The target is a DUF559 domain-containing protein from a Chlorobiota bacterium.

Target sequence: MIKSIKYSIHGIELKQRTIHLPLPSKEQKLRARGLRNNGVLSEVIFWRHVKSGAFHGIDFHRQQCIGPFIVDFYIRSFGVVIELDGAGHIGKYEYDKRRDEFLRSMNLHVIHIPSNVVVTAPESALQYVESELIEKYGIRT

Starting minibinder sequence: SELEEMIEKLKKVIKILKEALEEARELVNMAEKAGADEEIVKTLIKAEENTFIAHFYSKHALFLVKRELERRQAQ

Folding the sequences together gives this model.
Amino acid sequence: MIKSIKYSIHGIELKQRTIHLPLPSKEQKLRARGLRNNGVLSEVIFWRHVKSGAFHGIDFHRQQCIGPFIVDFYIRSFGVVIELDGAGHIGKYEYDKRRDEFLRSMNLHVIHIPSNVVVTAPESALQYVESELIEKYGIRT
Amino acid sequence: SELEEMIEKLKKVIKILKEALEEARELVNMAEKAGADEEIVKTLIKAEENTFIAHFYSKHALFLVKRELERRQAQ
């Protein structure tokens, strides 16, 4: 098996890593498919910019199951979760805290982007993801 | 240099905003648990949201300033 695909952003090569994820239940798979079919505006906009390798050839997965949680986007090559966070609702911050704690216990990195920024300034959201990946995984020369 | 001073200032701003964001999130949680009036809860949520956006753009600005400094040093 060949795992020699190299990713770079603005000429900076990125160091990949592998995180083994728990297998989702059948119920979680069905719920994730439903979420993908009924995406909110910020998720649709973000997906349009990253699907099919449009973001530096990097592969993104929507509504990825990770343990008891389903995350907005996942970058398998780096073990990175991207959450597009919207306006609060009752219980939002307690749920988000539990999810972030679980994801970090799995050695996953979590990037939180305000959904408002994705809708109003998607290029800023993408540049932020670029900077986060470069900072965490950029290979120094 | 002025860019190096901006970087140090931005790091301070980012730290302050991160702390403010954590406090703003706690306030929303407290208001919800207290059964506070809907107007209070909604207003605190707006404060948290705007703090989150400010934190985001401050981190992004730091990246842009660092990139400009590197560009000038390569000349």

All structures here are models of the binder with its target, and all binding outcomes are predictions rather than measurements.

## Step 1: p.Lys59Val

On the binder's second helix, p.Lys59Val improved predicted binding over the starting design. Valine still rested against target Tyr128 but gave up lysine's hydrogen bond to it, so the contacts did not explain the gain. This variant became the reference, the best design so far and the basis for further edits.

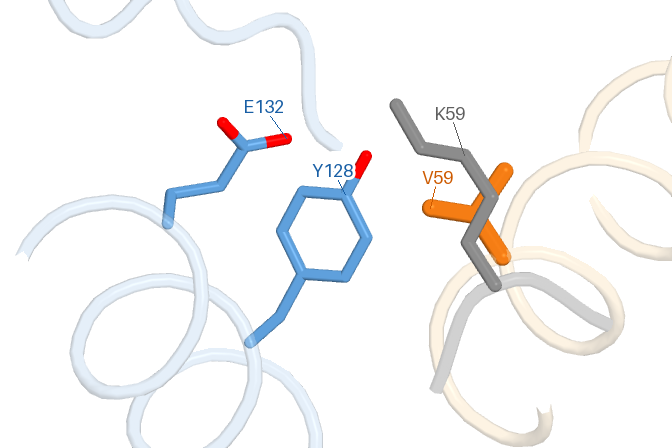
Binder edit p.Lys59Val beside target Tyr128 and Glu132, with the old side chain gray, the new one orange and target residues blue. In every panel, a dashed line is a polar contact in that particular model; some don't hold up in repeat predictions, and the text doesn't count them.

## Step 2: p.Phe52Asn

The second-helix edit p.Phe52Asn was computed to be favorable and was kept. Phenylalanine had covered target Asp85, His112, Ile113 and Pro114, whereas asparagine hydrogen-bonded to Asp85. That carboxylate probably preferred a hydrogen-bond donor to a nonpolar ring. Binder Ile45 also gained contact with target Gly88.

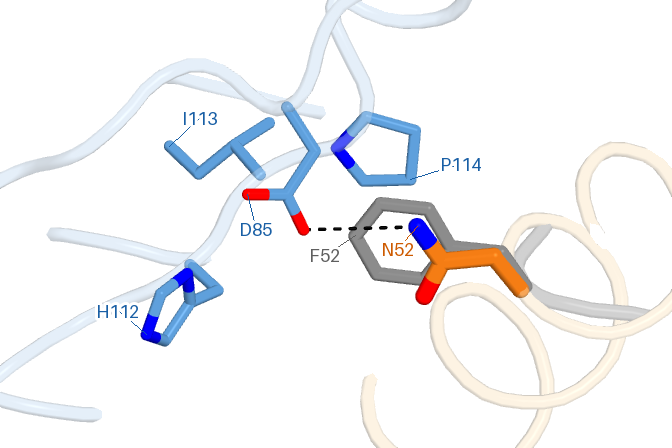
Edit p.Phe52Asn with target Asp85, His112, Ile113 and Pro114.

## Step 3: p.Asn52Gln/p.Phe63His

With p.Asn52Gln/p.Phe63His, predicted binding was reduced, and the reference stood. The longer glutamine touched target Pro114 but missed the bond to Asp85. Histidine, farther along the second helix, left target Tyr128 and hydrogen-bonded to Glu132. Either edit could have been responsible.

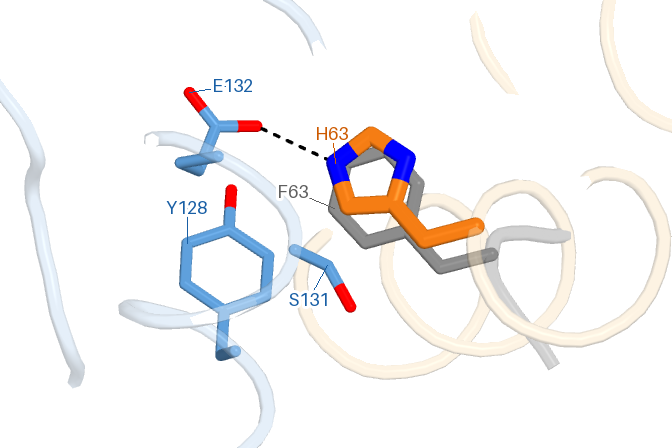
Edit p.Phe63His with target Tyr128, Ser131 and Glu132.

## Step 4: p.Glu32Tyr/p.Phe56Leu

The pair p.Glu32Tyr/p.Phe56Leu was predicted to weaken binding and was dropped. First-helix position 32 switched from target Ile90 to Tyr93, while leucine lost phenylalanine's contacts with target Ile113 and Pro114. The binder shifted on the target, and its Asn52 bonded to the backbone of target His112 instead of to Asp85.

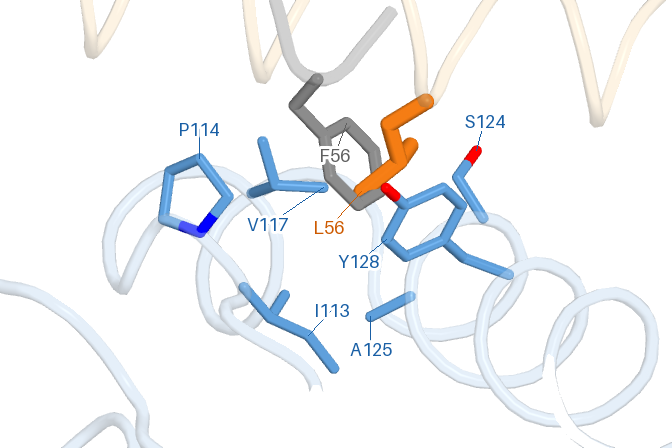
Edit p.Phe56Leu among target Ile113, Pro114, Val117 and Tyr128.

## Step 5: p.Arg25Tyr

On the first helix, p.Arg25Tyr was computed to be unfavorable, so arginine stayed. Both side chains lay against target Tyr93, though binder Ile45 lost touch with target Gly88. Removing the positive charge may have mattered, but the contacts gave no clear reason.

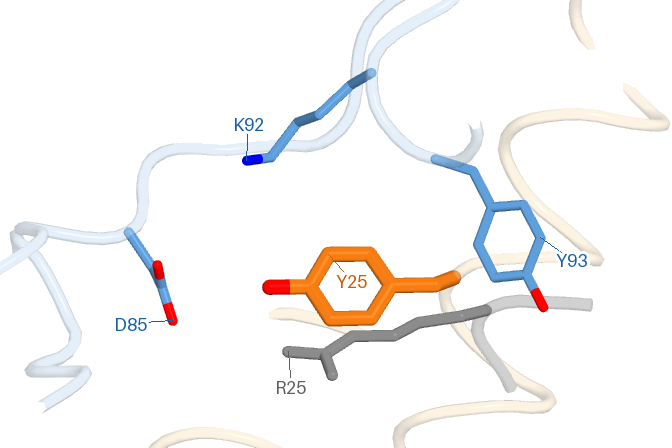
Edit p.Arg25Tyr with target Asp85, Lys92 and Tyr93.

## Step 6: p.Val59Lys/p.His60Leu

Together, p.Val59Lys/p.His60Leu were predicted to strengthen binding, and both entered the reference. Lysine recovered its hydrogen bond to target Tyr128. Histidine had touched and hydrogen-bonded to target Gln127 alone, while leucine spread across Ser124, Gln127 and Tyr128, suggesting a better nonpolar fit against this target helix.

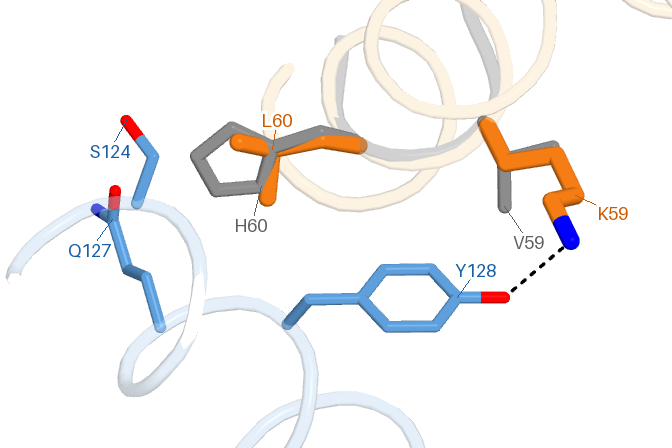
Edits p.Val59Lys/p.His60Leu against target Ser124, Gln127 and Tyr128.

## Step 7: p.Glu32Gln

Predicted binding was essentially unchanged by p.Glu32Gln, which was not adopted. The neutral amide stayed against target Ile90 but lost the hydrogen bond to its backbone. A new salt bridge between binder Arg25 and target Asp85 may have compensated.

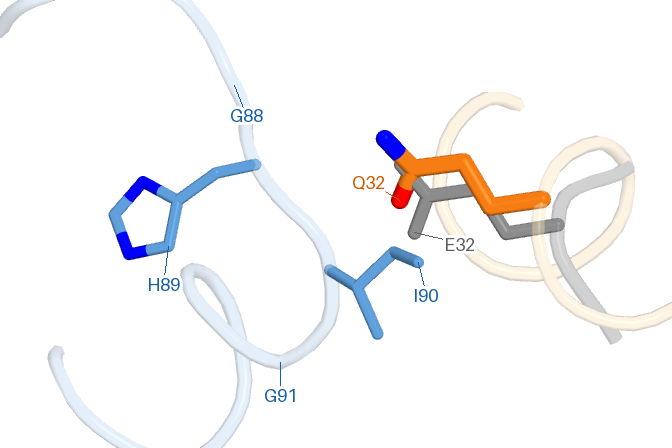
Edit p.Glu32Gln beside target Gly88, His89, Ile90 and Gly91.

## Step 8: p.Glu26Gln/p.Leu60His

The combination p.Glu26Gln/p.Leu60His sharply reduced predicted binding and was discarded. Histidine again reached only target Gln127. Binder Gln26 and Asn29 engaged target Tyr93, while binder Val28 lost its contact and Glu48 its hydrogen bond there. Losing leucine's broad packing plausibly hurt, though the two edits were not separated.

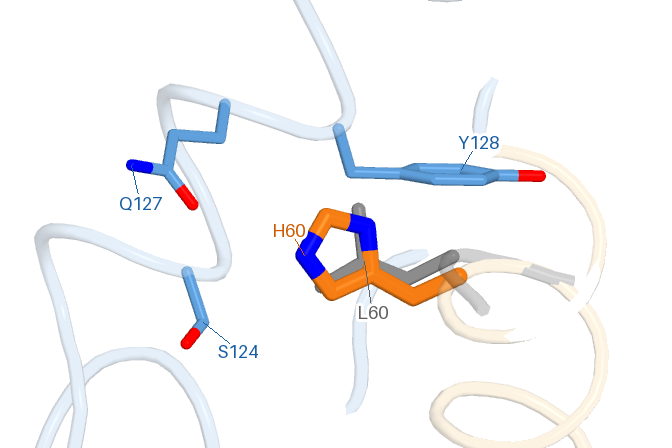
Edit p.Leu60His against target Ser124, Gln127 and Tyr128.

## Step 9: p.Phe56Trp/p.Glu70Leu

Introducing p.Phe56Trp/p.Glu70Leu was computed to be unfavorable, leaving the reference in place. Tryptophan kept phenylalanine's partners, added target Ala125 and bonded to the backbone of target His112. However, binder Asn52 lost its bond to target Asp85, and position 70 its faint contact with target Arg140. The bulkier ring may have disturbed its neighbor.

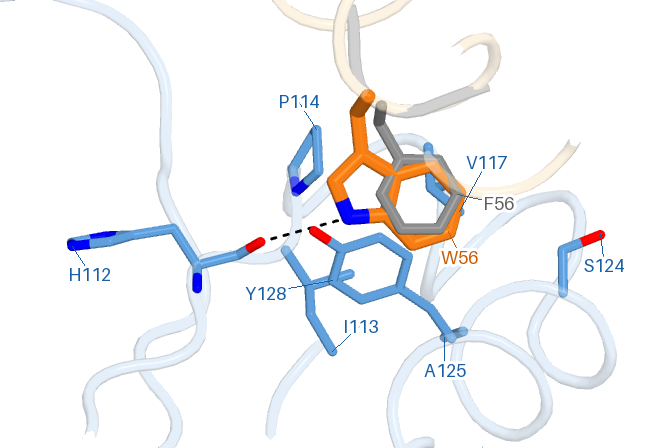
Edit p.Phe56Trp among target His112, Pro114, Ala125 and Tyr128.

## Step 10: p.Tyr57Phe/p.Leu60Phe

Predicted binding fell steeply with p.Tyr57Phe/p.Leu60Phe, and neither edit was kept. Without its hydroxyl, binder residue 57 no longer reached target Ser124. Binder Phe60 retained leucine's partners, but nearby Phe63 lost target Tyr128, Glu132 and Glu135, perhaps because the added ring crowded it.

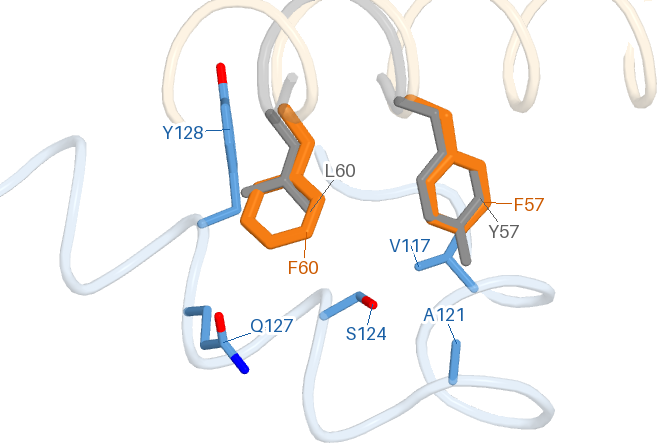
Edits p.Tyr57Phe/p.Leu60Phe with target Val117, Ser124, Gln127 and Tyr128.

## Step 11: p.Ile45Glu

The second-helix edit p.Ile45Glu left predicted binding about the same, and isoleucine stayed. It had rested on Gly88 in a target loop, which glutamate only grazed. That contact apparently contributed little.

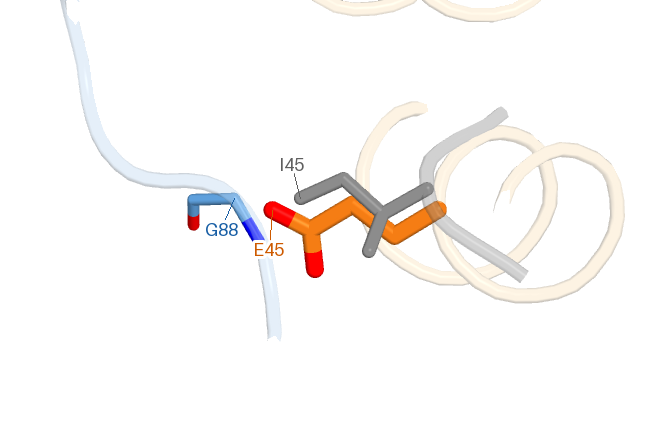
Edit p.Ile45Glu beside target Gly88.

## Step 12: p.Arg25Thr/p.Phe63Thr

The edits p.Arg25Thr/p.Phe63Thr were predicted to weaken binding and were set aside. Binder Thr25 hardly reached target Tyr93. Binder Thr63 hydrogen-bonded to target Ser131 but lost Tyr128, Glu132 and Glu135. Threonine may have been too short at either site, and binder Asn52 also lost its bond to target Asp85.

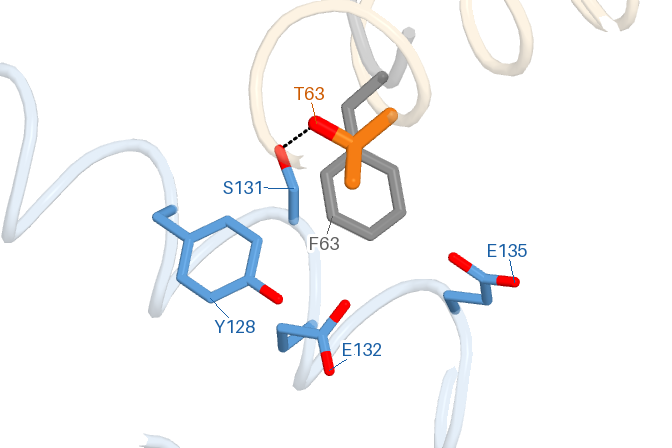
Edit p.Phe63Thr with target Tyr128, Ser131, Glu132 and Glu135.

## Step 13: p.Asn29Trp/p.Glu70Asp

With p.Asn29Trp/p.Glu70Asp, predicted binding was reduced, so the reference held. On the first helix, tryptophan traded a glancing contact with target Tyr93 for a hydrogen bond to Glu94. Aspartate lost the slight contact with target Arg140. Binder Ile53, Tyr57 and Phe63 each lost some packing, which may have outweighed the new bond.

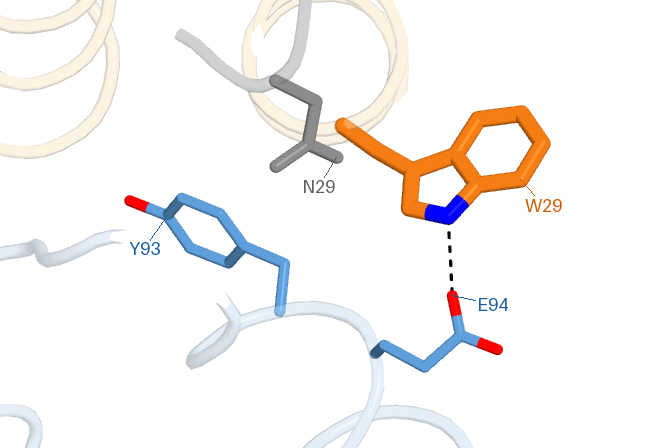
Edit p.Asn29Trp beside target Tyr93 and Glu94.

## Step 14: p.Lys59Val

Repeated on the current reference, p.Lys59Val left predicted binding roughly unchanged, and lysine stayed. Valine again touched target Tyr128 without a hydrogen bond. That bond seemed dispensable, pointing to binder Leu60 as the source of the gain in step 6.

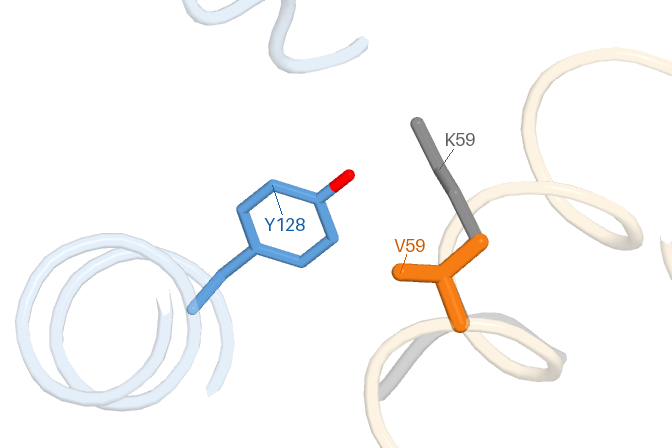
Edit p.Lys59Val against target Tyr128.

## Step 15: p.Ile14Val/p.Arg25Lys

The first-helix pair p.Ile14Val/p.Arg25Lys was computed to be unfavorable and was dropped. Position 14 had no lasting target contact either way, and lysine, like arginine, lay against target Tyr93. Binder Val28 lost its packing and Glu48 its hydrogen bond to that tyrosine, a possible cause, though valine could also have altered the binder's own fold.

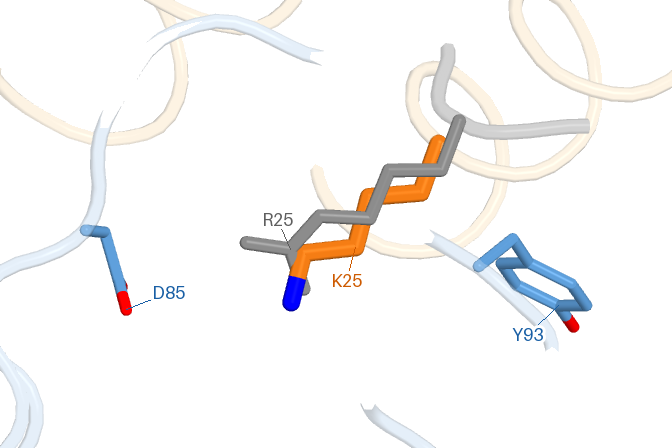
Edit p.Arg25Lys with target Asp85 and Tyr93.

## Step 16: p.Glu32Gln/p.Phe63His

Predicted binding improved with p.Glu32Gln/p.Phe63His, and both edits joined the reference. Glutamine touched target Ile90 without the backbone bond. Histidine kept all of phenylalanine's partners and hydrogen-bonded to target Glu132, while binder Lys66 gained a salt bridge to target Glu135.

Since p.Glu32Gln alone had been neutral, histidine probably drove the gain, its polar ring suiting this acidic patch. That also cast suspicion on p.Asn52Gln in step 3.

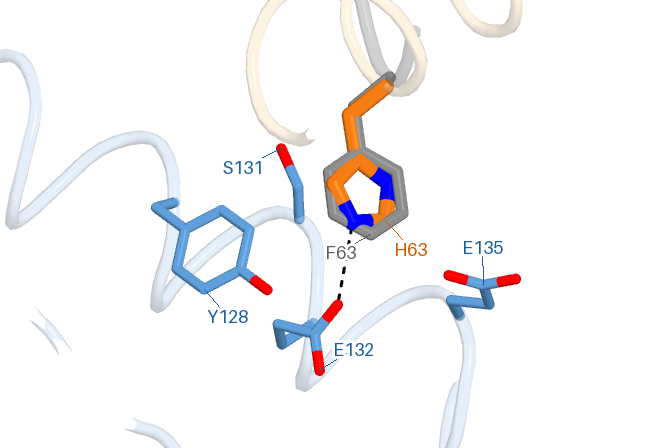
Edit p.Phe63His with target Tyr128, Ser131, Glu132 and Glu135.

## Step 17: p.Asn52Val

The edit p.Asn52Val was predicted to weaken binding and was not kept. Valine preserved contact with target Pro114 but could not hydrogen-bond to Asp85, supporting the value of a donor here. Binder Ile53 also slipped off target Pro114.

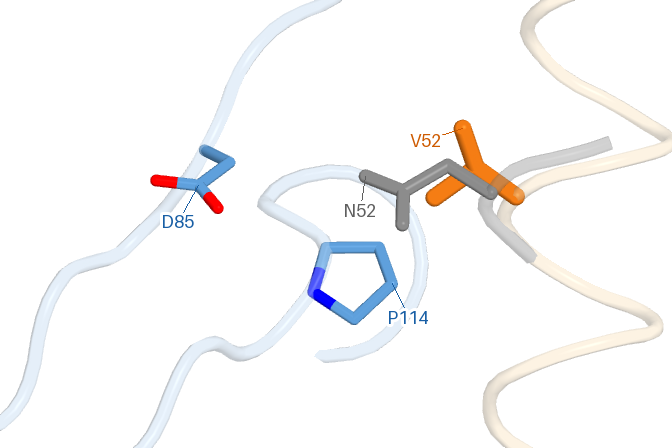
Edit p.Asn52Val beside target Asp85 and Pro114.

## Step 18: p.Asn52Glu/p.Glu70Asp

Combining p.Asn52Glu/p.Glu70Asp reduced predicted binding, and the reference stood. Aspartate preserved the salt bridge that binder Glu70 now made with target Arg140. The likelier problem was glutamate, which replaced the hydrogen bond to target Asp85 with a nearby negative charge.

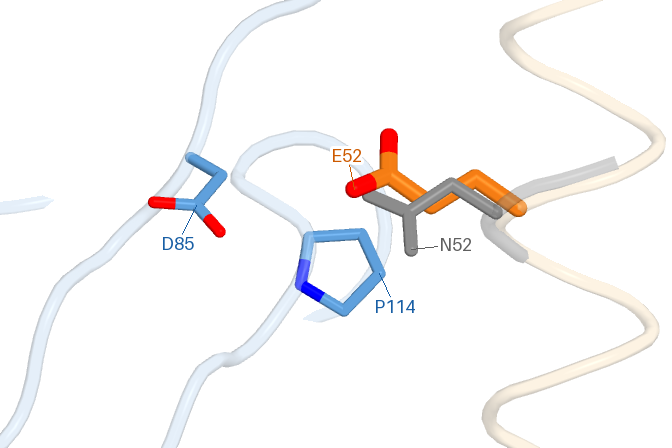
Edit p.Asn52Glu beside target Asp85 and Pro114.

## Step 19: p.Phe56Val

On its own, p.Phe56Val was computed to be strongly unfavorable, so phenylalanine stayed. Valine touched target Pro114 and Tyr128 but lost Ile113, Val117 and Ser124, apparently too small for this largely nonpolar surface. Binder His63 also lost some packing and its bond to target Glu132.

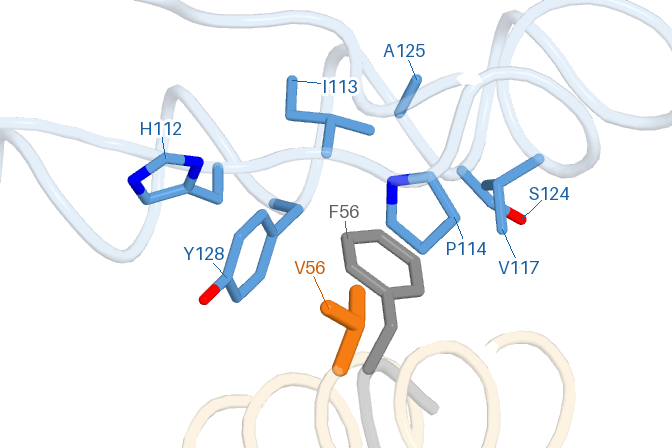
Edit p.Phe56Val among target Ile113, Pro114, Val117, Ser124 and Tyr128.

## What the predictions favor

The best design overall came from step 16 and carried p.Glu32Gln/p.Phe52Asn/p.His60Leu/p.Phe63His. Its interface was modeled with confidence, and its predicted binding was far better than that of the start.

Final sequence: SELEEMIEKLKKVIKILKEALEEARELVNMAQKAGADEEIVKTLIKAEENTNIAHFYSKLALHLVKRELERRQAQ

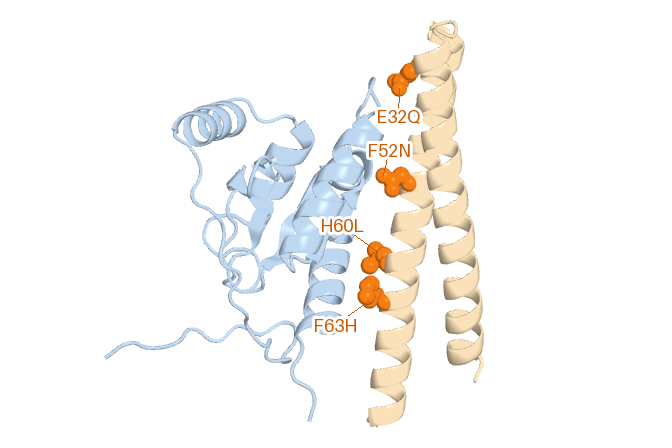
The final complex, with the target pale blue, the binder pale orange and side chains that differ from the start as orange spheres.

The predictions favored an interface carried mainly by the binder's second helix. It called for phenylalanine at 56, spanning target Ile113, Pro114, Val117 and Tyr128, and a medium-sized nonpolar leucine at 60, against target Ser124, Gln127 and Tyr128. On either side, hydrogen-bond donors met the target's acids: a short asparagine at 52 for Asp85 and a histidine ring at 63 for Glu132.

Binder Lys66 and Glu70 added salt bridges in the model. Binder Tyr57 and Arg25 were best left alone, while positions 32, 45 and 59 tolerated glutamine, glutamate and valine, respectively.

The predictions argued against a small side chain at 56, a nonpolar or acidic one at 52 and, on evidence from paired edits, rings at 60 or extra bulk at 56. A new hydrogen bond often failed to help when existing contacts were lost along with it.